Edits to a minibinder against a DUF4468 domain-containing protein

The target is a DUF4468 domain-containing protein from Mucilaginibacter.

Target sequence: MLRSVWKRTLKIVVLTGVVLVASAFKTEPEAALFIHSSNKILAQVYDIAGEVKLKKWELSVTEDHFLRLRKTFQTGKQEYFSLHLTSVADVAYLGNTDKGIIRINTKTDDVIVQTHGDKKGNVDSMATSFSIPLKNIQTEQLDTLYKTFQLFKSGGEEH

Starting binder, 64 residues: SPLADYLRGLFNEAEGNEAKMKAVLDLVNYFIKRADEKEKDILIDLDPQLYARYIYEVKQKARQ

Predicted complex (target, then binder):
Amino acid sequence: MLRSVWKRTLKIVVLTGVVLVASAFKTEPEAALFIHSSNKILAQVYDIAGEVKLKKWELSVTEDHFLRLRKTFQTGKQEYFSLHLTSVADVAYLGNTDKGIIRINTKTDDVIVQTHGDKKGNVDSMATSFSIPLKNIQTEQLDTLYKTFQLFKSGGEEH
Amino acid sequence: SPLADYLRGLFNEAEGNEAKMKAVLDLVNYFIKRADEKEKDILIDLDPQLYARYIYEVKQKARQ
């Protein structure tokens, strides 16, 4: 009898654990995998030489589904570009595997632009497109970025 | 910043709830207007992600 109760308790614990793991995978795993993969790709293929006098840059897809680019210029000025991916209208790649530009057009003026440390005064503005210079991008990497944009364009609920 | 992280969390909690979202938007707007008016170091001026979320949510509300 004691072993029977223990086996039933173990089955309940195992089943509960499986449900919790499956639920976590259904809720987050696909989106989290695409965010992680895309951020790894973006870190590898961003072309700093395609920008004017950058000291550094930070480019990522965020957990609340923004594409965000922070540019830091040699002068210390910073520019921030933020776009919620549900606002994407279309994405195009212009160029070849050596050098190119990914251009993201939005439905309306949905690209949020901010400056900091600008000697001429900081600016907050909206834009209708967002272009990122890329280098050494493989077809598989570009496909992964496209899939990420399509997934989050639909709010992360695509089948 | 801890303040910016807290305010971003409020946006997440308010998703799908118009009354909560309005309250969060009013609160964040208060901080943004203080930054514009005084040009002082306000934590929201140093957190572009919070600003971007605020602008996005304002625009989504206007589309309703």

All structures and binding effects described here are computed, not measured.

Mutant 1. I44V and P48S edit binder helix 3, where Ile44 has no steady target contact and Pro48 rests on target Tyr80. Note on this pair: predicted binding goes up. The pose shifts, Val44 meets target Tyr80 and His116, and Ser48 keeps the Tyr80 contact while hydrogen bonding to target Arg68 and Gln114. Binder Asp41 and Asp45 gain salt bridges to target Arg70 and Arg68, respectively. This network probably outweighs the bonds lost by binder Arg53 and Lys59. Both edits carry forward.

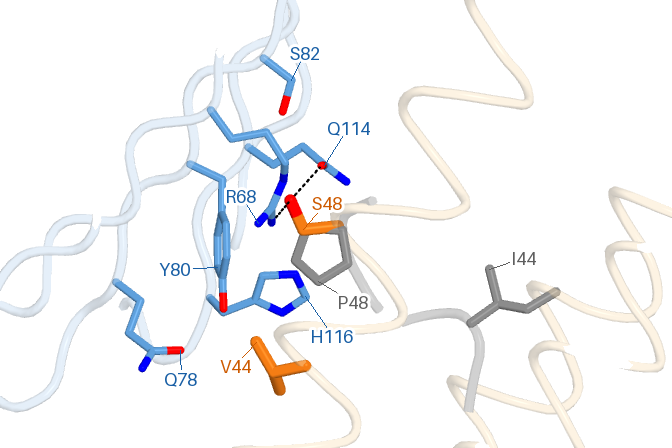
P48S and I44V near target Arg68, Tyr80, Gln114 and His116, with old side chains gray, new ones orange and target residues blue. Only one of the repeated predictions is pictured each time, with dashes for its possible hydrogen bonds; the description keeps to bonds found in a majority of the models.

Mutant 2. K20A in helix 2 and E57F in helix 3 replace charged binder residues that have no lasting contact with the target. If these edits were made, binding would probably be unaffected. Neither new side chain engages the target, which likely explains the result. The edits are not kept.

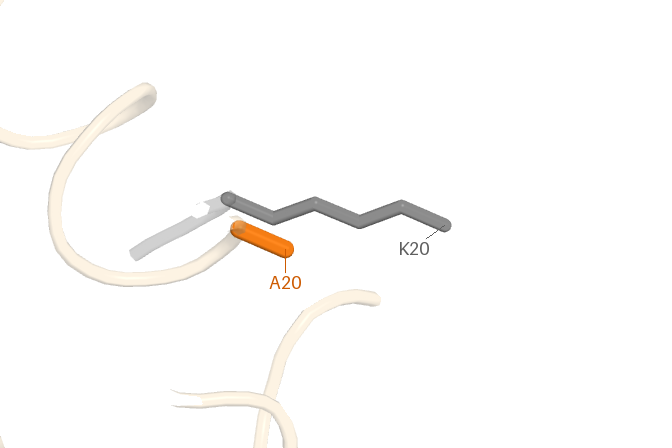
K20A, with no target residue near enough to draw.

Mutant 3. R53F and Y56N change two binder residues lying against target Phe66; Tyr56 also contacts target His84 and hydrogen bonds to Thr86. With both in place, predicted binding is far weaker than for the best design so far. No reliable pose emerges. Losing the tyrosine ring is a plausible cause, but the two edits cannot be separated.

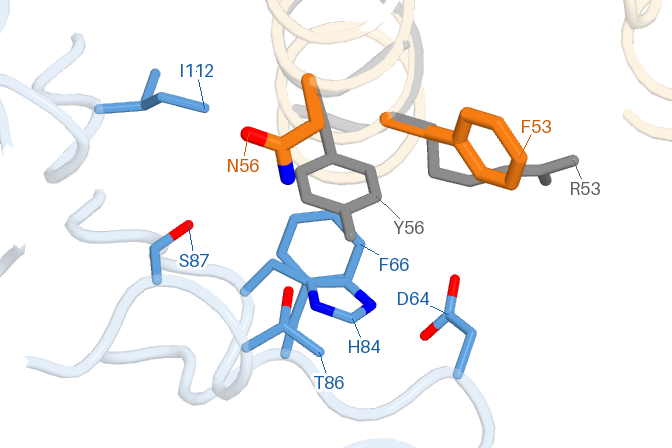
Y56N and R53F laid onto the earlier design's pose, near target Asp64, Phe66, His84 and Thr86.

Mutant 4. Q49Y and R53Y replace binder Gln49, which leans on target Arg68, and Arg53, which leans on target Phe66. Bearing these substitutions, the binder is predicted to bind with essentially unchanged strength. The tyrosines preserve both contacts, and Tyr49 adds a hydrogen bond to target Asp64. Binder Asp45 loses its salt bridge to target Arg70 but gains a backbone hydrogen bond to Arg68, so gains and losses may cancel. Neither edit is kept.

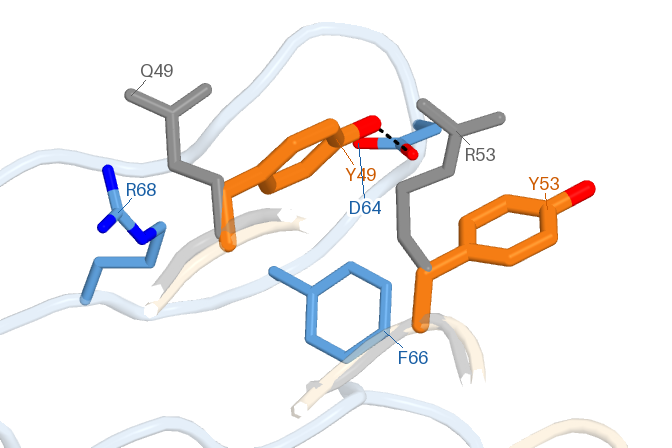
Q49Y and R53Y beside target Asp64, Phe66 and Arg68.

Mutant 5. Q49D and Y51D put acids in place of binder Gln49, against target Arg68, and Tyr51, against target Ile112 and Gln114. For this variant, computed binding strength holds about level. Asp49 and Asp51 sit near like charges, target Asp64 and Asp124. Compensation may come from Asp51 hydrogen bonding to target Gln114 and binder Arg53 regaining a salt bridge to target Asp64. The best design so far stands.

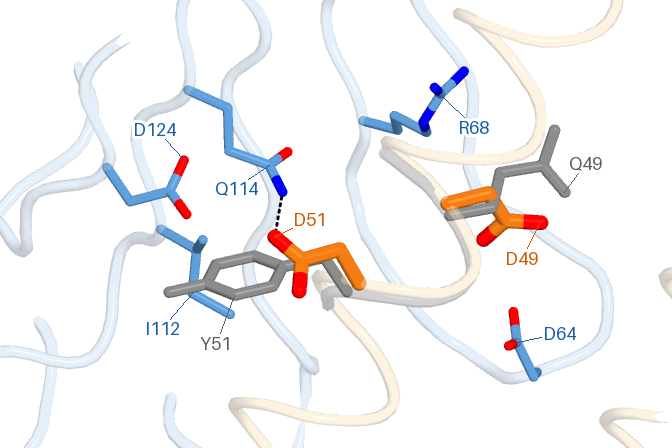
Y51D and Q49D among target Asp64, Arg68, Ile112, Gln114 and Asp124.

Mutant 6. The edits are D45N and Y56I. Binder Asp45 forms salt bridges with target Arg68 and Arg70, though close to Glu58, while binder Tyr56 engages target Phe66, His84 and Thr86. Note on this pair: predicted binding drops sharply. Asn45 only hydrogen bonds to target Tyr80, Ile56 reaches only Phe66, and binder Arg53 leaves Phe66. Lost charge pairing and thinner packing may both contribute.

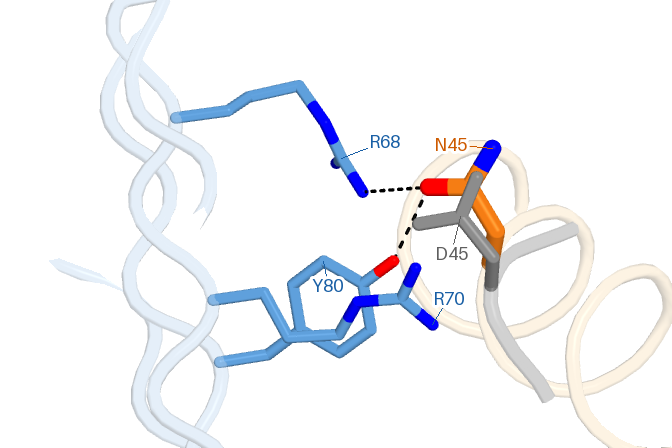
D45N with target Arg68, Arg70 and Tyr80.

Mutant 7. D47E lengthens binder Asp47, which grazes target Gln114 and His116, and Y56L removes the ring lying on target Phe66 and His84. If these edits were made, binding would probably stay about the same. Glu47 hydrogen bonds to Gln114, and Leu56 contacts both target rings without bonding to Thr86. That bond therefore looks dispensable, unless Glu47 is making up for it. Neither edit carries forward.

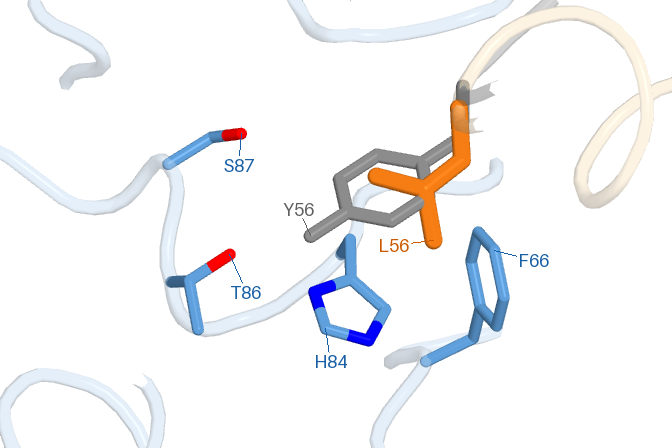
Y56L with target Phe66, His84, Thr86 and Ser87.

Mutant 8. R53Y and Y56R swap the binder's arginine and tyrosine beside target Phe66. With the swap in place, modelled binding is far weaker than for the best design so far. Tyr53 keeps Phe66 and hydrogen bonds to target Asp64, but Arg56 contacts only target His84. Binder Lys59 and Arg63 also lose bonds to target Asp109 and Asp110. Since R53Y is tolerated in mutant 4, a charge at this aromatic patch from Arg56 is the likelier problem.

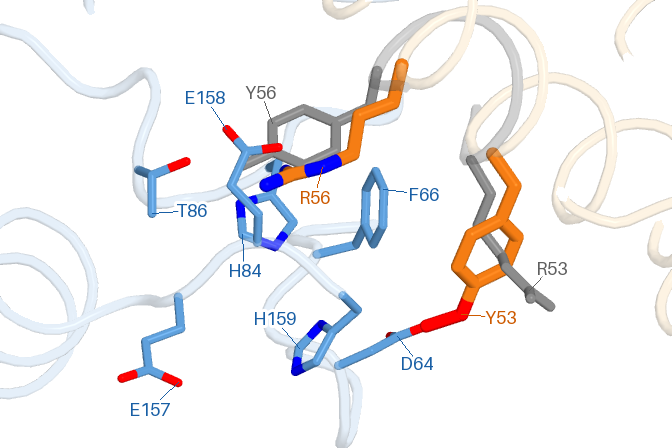
Y56R and R53Y near target Asp64, Phe66, His84 and Thr86.

Mutant 9. D41E extends binder Asp41, which bonds to target Arg70 and Gln78. S48T adds a methyl to binder Ser48, which bonds to target Arg68 and Gln114. For this variant, predicted binding strength persists. Glu41 forms salt bridges with target Lys56 and Arg70, while Thr48 keeps the Arg68 bond and rests against target Tyr80 and Gln114. These conservative edits appear to preserve the essential chemistry, but are not kept.

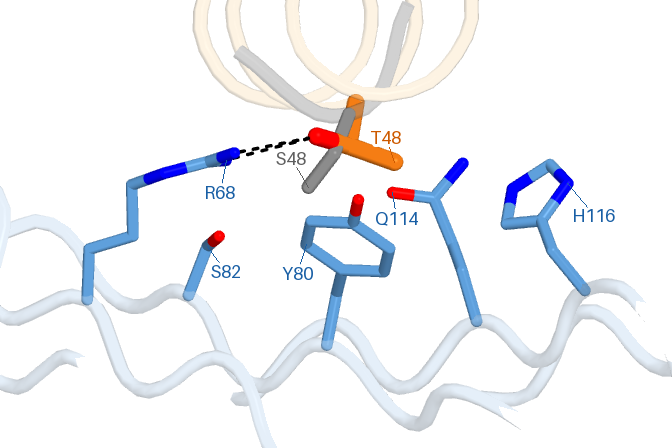
S48T with target Arg68, Tyr80 and Gln114.

Mutant 10. S48W enlarges binder Ser48, set among target Arg68, Tyr80 and Gln114, and Y56L replaces the ring on target Phe66 and His84. Bearing both substitutions, the binder is expected to bind much less strongly. Trp48 spreads over target Arg68, Leu69, Arg70 and Tyr80 and bonds to Ser82, but the serine's hydrogen bonds are gone and Leu56 misses Phe66. Given that mutant 7 tolerates Leu56, the bulky tryptophan probably disturbs how the helix sits.

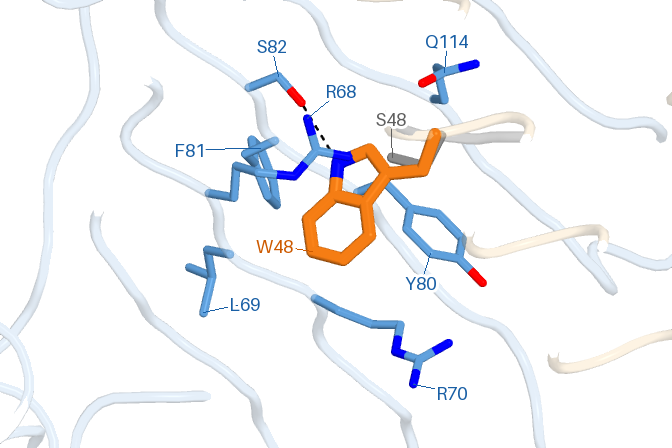
S48W with target Arg68, Leu69, Arg70, Tyr80 and Ser82.

Mutant 11. S48T and Y56T place threonines at binder Ser48, bonded to target Arg68 and Gln114, and Tyr56, bonded to target Thr86. Note on this pair: computed binding falls steeply. Thr48 makes the same contacts as in mutant 9, which points to Y56T. Thr56 loses the Thr86 bond yet still touches target Phe66 and His84, so it may simply cover them less well than tyrosine or leucine.

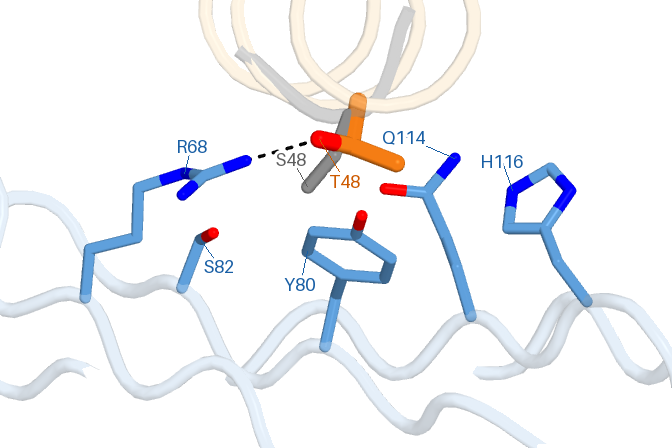
S48T among target Arg68, Tyr80, Ser82, Gln114 and His116.

Mutant 12. S48E and A52E replace two small binder residues: Ser48, between target Arg68, Tyr80 and Gln114, and Ala52, against target Phe66. If these edits were made, binding would probably be severely compromised. The binder cannot be placed with confidence, so new contacts are unknown. Long, charged side chains may not fit where the helix approaches so closely, though either edit could be responsible.

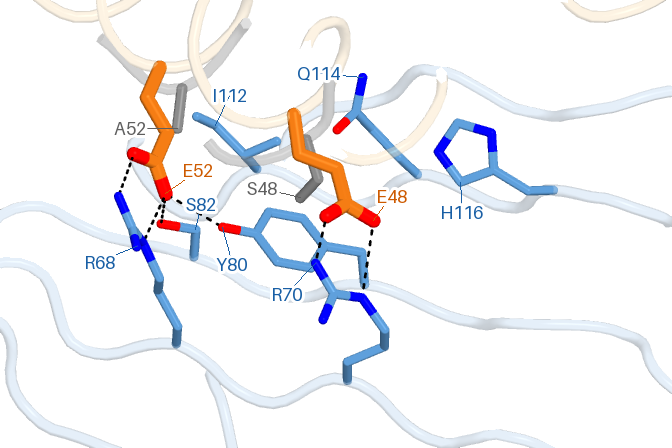
A52E and S48E with target Arg68, Arg70, Tyr80, Ile112 and Gln114.

Mutant 13. D45L removes the binder acid paired with target Arg68 and Arg70, and I55L reshapes binder Ile55, which lies on target Ile112 and Met126. With both in place, predicted binding is far weaker than for the best design so far. Leu45 contacts target Arg70 and Tyr80 without salt bridges, Leu55 misses Met126, and binder Ser48 loses its bond to Arg68. New hydrogen bonds elsewhere apparently cannot offset these losses.

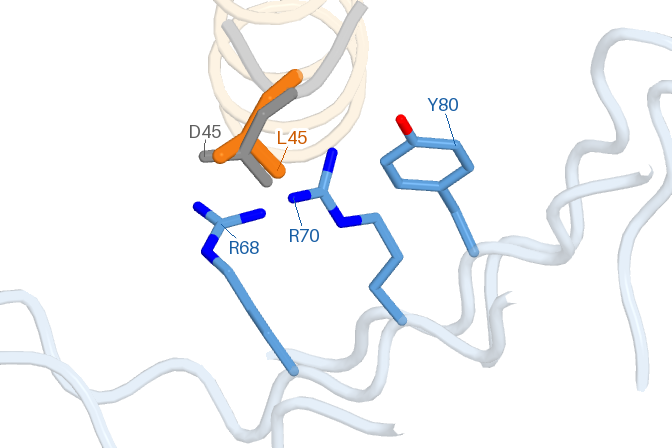
D45L beside target Arg68, Arg70 and Tyr80.

Mutant 14. Y51L replaces binder Tyr51, against target Ile112 and Gln114, and K59Y replaces binder Lys59, paired with target Asp109 and Asp110. Bearing these substitutions, the binder is predicted to bind far less strongly. There is no trustworthy pose. Position 51 accepts aspartate in mutant 5, so losing the positive charge beside the target's acidic loop is the likelier, though unproven, cause.

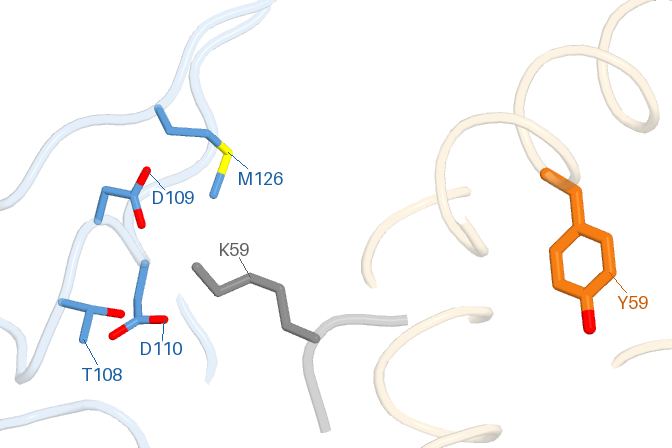
K59Y laid onto the earlier design's pose, near target Thr108, Asp109, Asp110 and Met126.

Mutant 15. D45Q neutralizes binder Asp45, the partner of target Arg68 and Arg70, and R53A shortens binder Arg53, which lies on target Phe66. For this variant, modelled binding strength shrinks. Gln45 offers Arg70 a hydrogen bond in place of the salt bridges, and Ala53 scarcely reaches Phe66. Either loss could account for the decline.

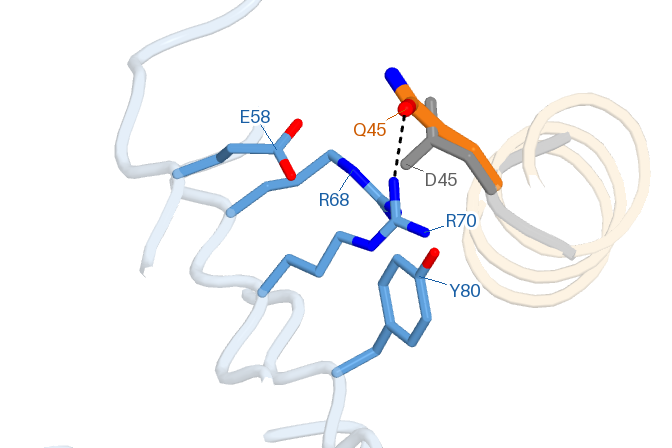
D45Q with target Glu58, Arg68, Arg70 and Tyr80.

Mutant 16. D45L and Y56A remove the binder's carboxylate at target Arg68 and Arg70 and its ring at target Phe66 and His84. Note on this pair: predicted binding goes down greatly. No dependable pose is found. Giving up charge pairing and aromatic packing together probably leaves too little to hold the helix in place.

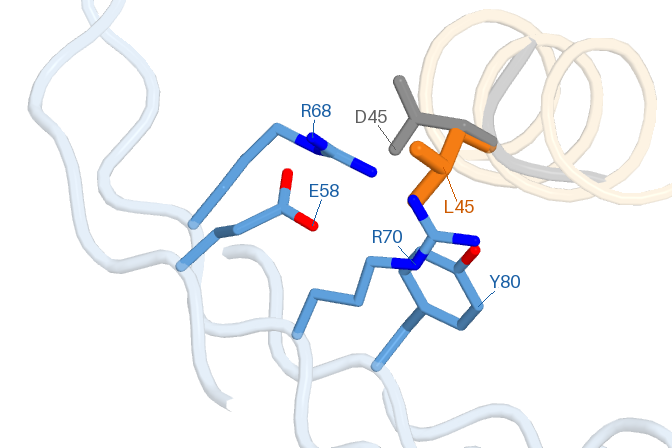
D45L laid onto the earlier design's pose, near target Glu58, Arg68, Arg70 and Tyr80.

Mutant 17. E15M changes binder Glu15, a loop residue without steady target contact, and D47Y changes binder Asp47, which brushes target Gln114 and His116. If these edits were made, binding would probably be improved. Met15 makes no lasting contact and Tyr47 only grazes Gln114, so their own contacts do not explain the gain. The effect may be indirect: binder Asp45 gains a backbone hydrogen bond to target Arg68, Arg53 a salt bridge to target Asp64, and Lys59 a hydrogen bond to target Thr108. Both edits are kept.

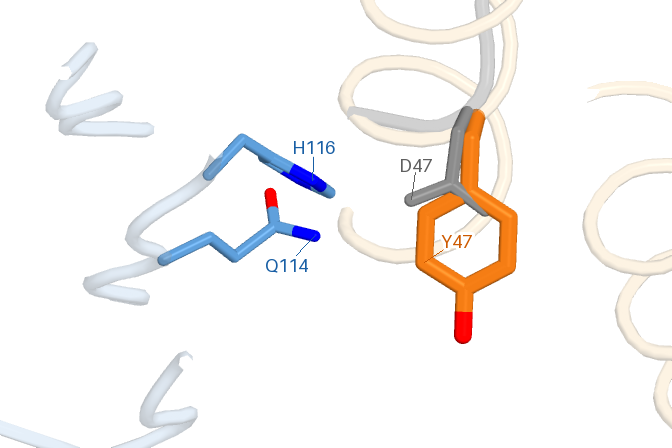
D47Y beside target Gln114 and His116.

The best design overall is mutant 17, carrying E15M, I44V, D47Y and P48S. Its interface is confidently modelled, and its predicted binding is far stronger than that of the starting binder.

Final sequence: SPLADYLRGLFNEAMGNEAKMKAVLDLVNYFIKRADEKEKDILVDLYSQLYARYIYEVKQKARQ

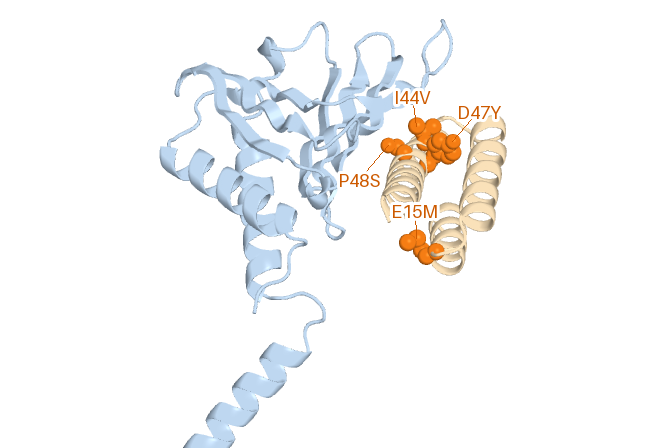
The whole final complex, with the target pale blue, the binder pale orange and side chains that differ from the start as orange spheres.

For this target, the predictions favor a binding helix that is acidic at one end, packs closely in the middle and is basic at the other end. Binder Asp41 and Asp45 meet target Arg70 and Arg68. Glutamate appears acceptable at 41, but every mutant lacking Asp45 has weaker predicted binding, always alongside a second edit. Binder Val44 and a small hydroxyl side chain at 48, serine or threonine, suit the surface around target Tyr80.

In the middle, the predictions favor binder Ala52 and a sizeable residue at 53 against target Phe66, Ile55 against target Ile112 and Met126, and tyrosine, or possibly leucine, at 56 across target Phe66 and His84. Binder Lys59 and Arg63 complement target Asp109 and Asp110. Binder positions 49 and 51 tolerate some change, and Met15 with Tyr47 is favored as a pair. The changes to avoid, as far as paired edits can show, are a neutral residue at 45, bulk or charge at 48 and 52, a small, beta-branched or charged residue at 56, and loss of the positive charge at 59.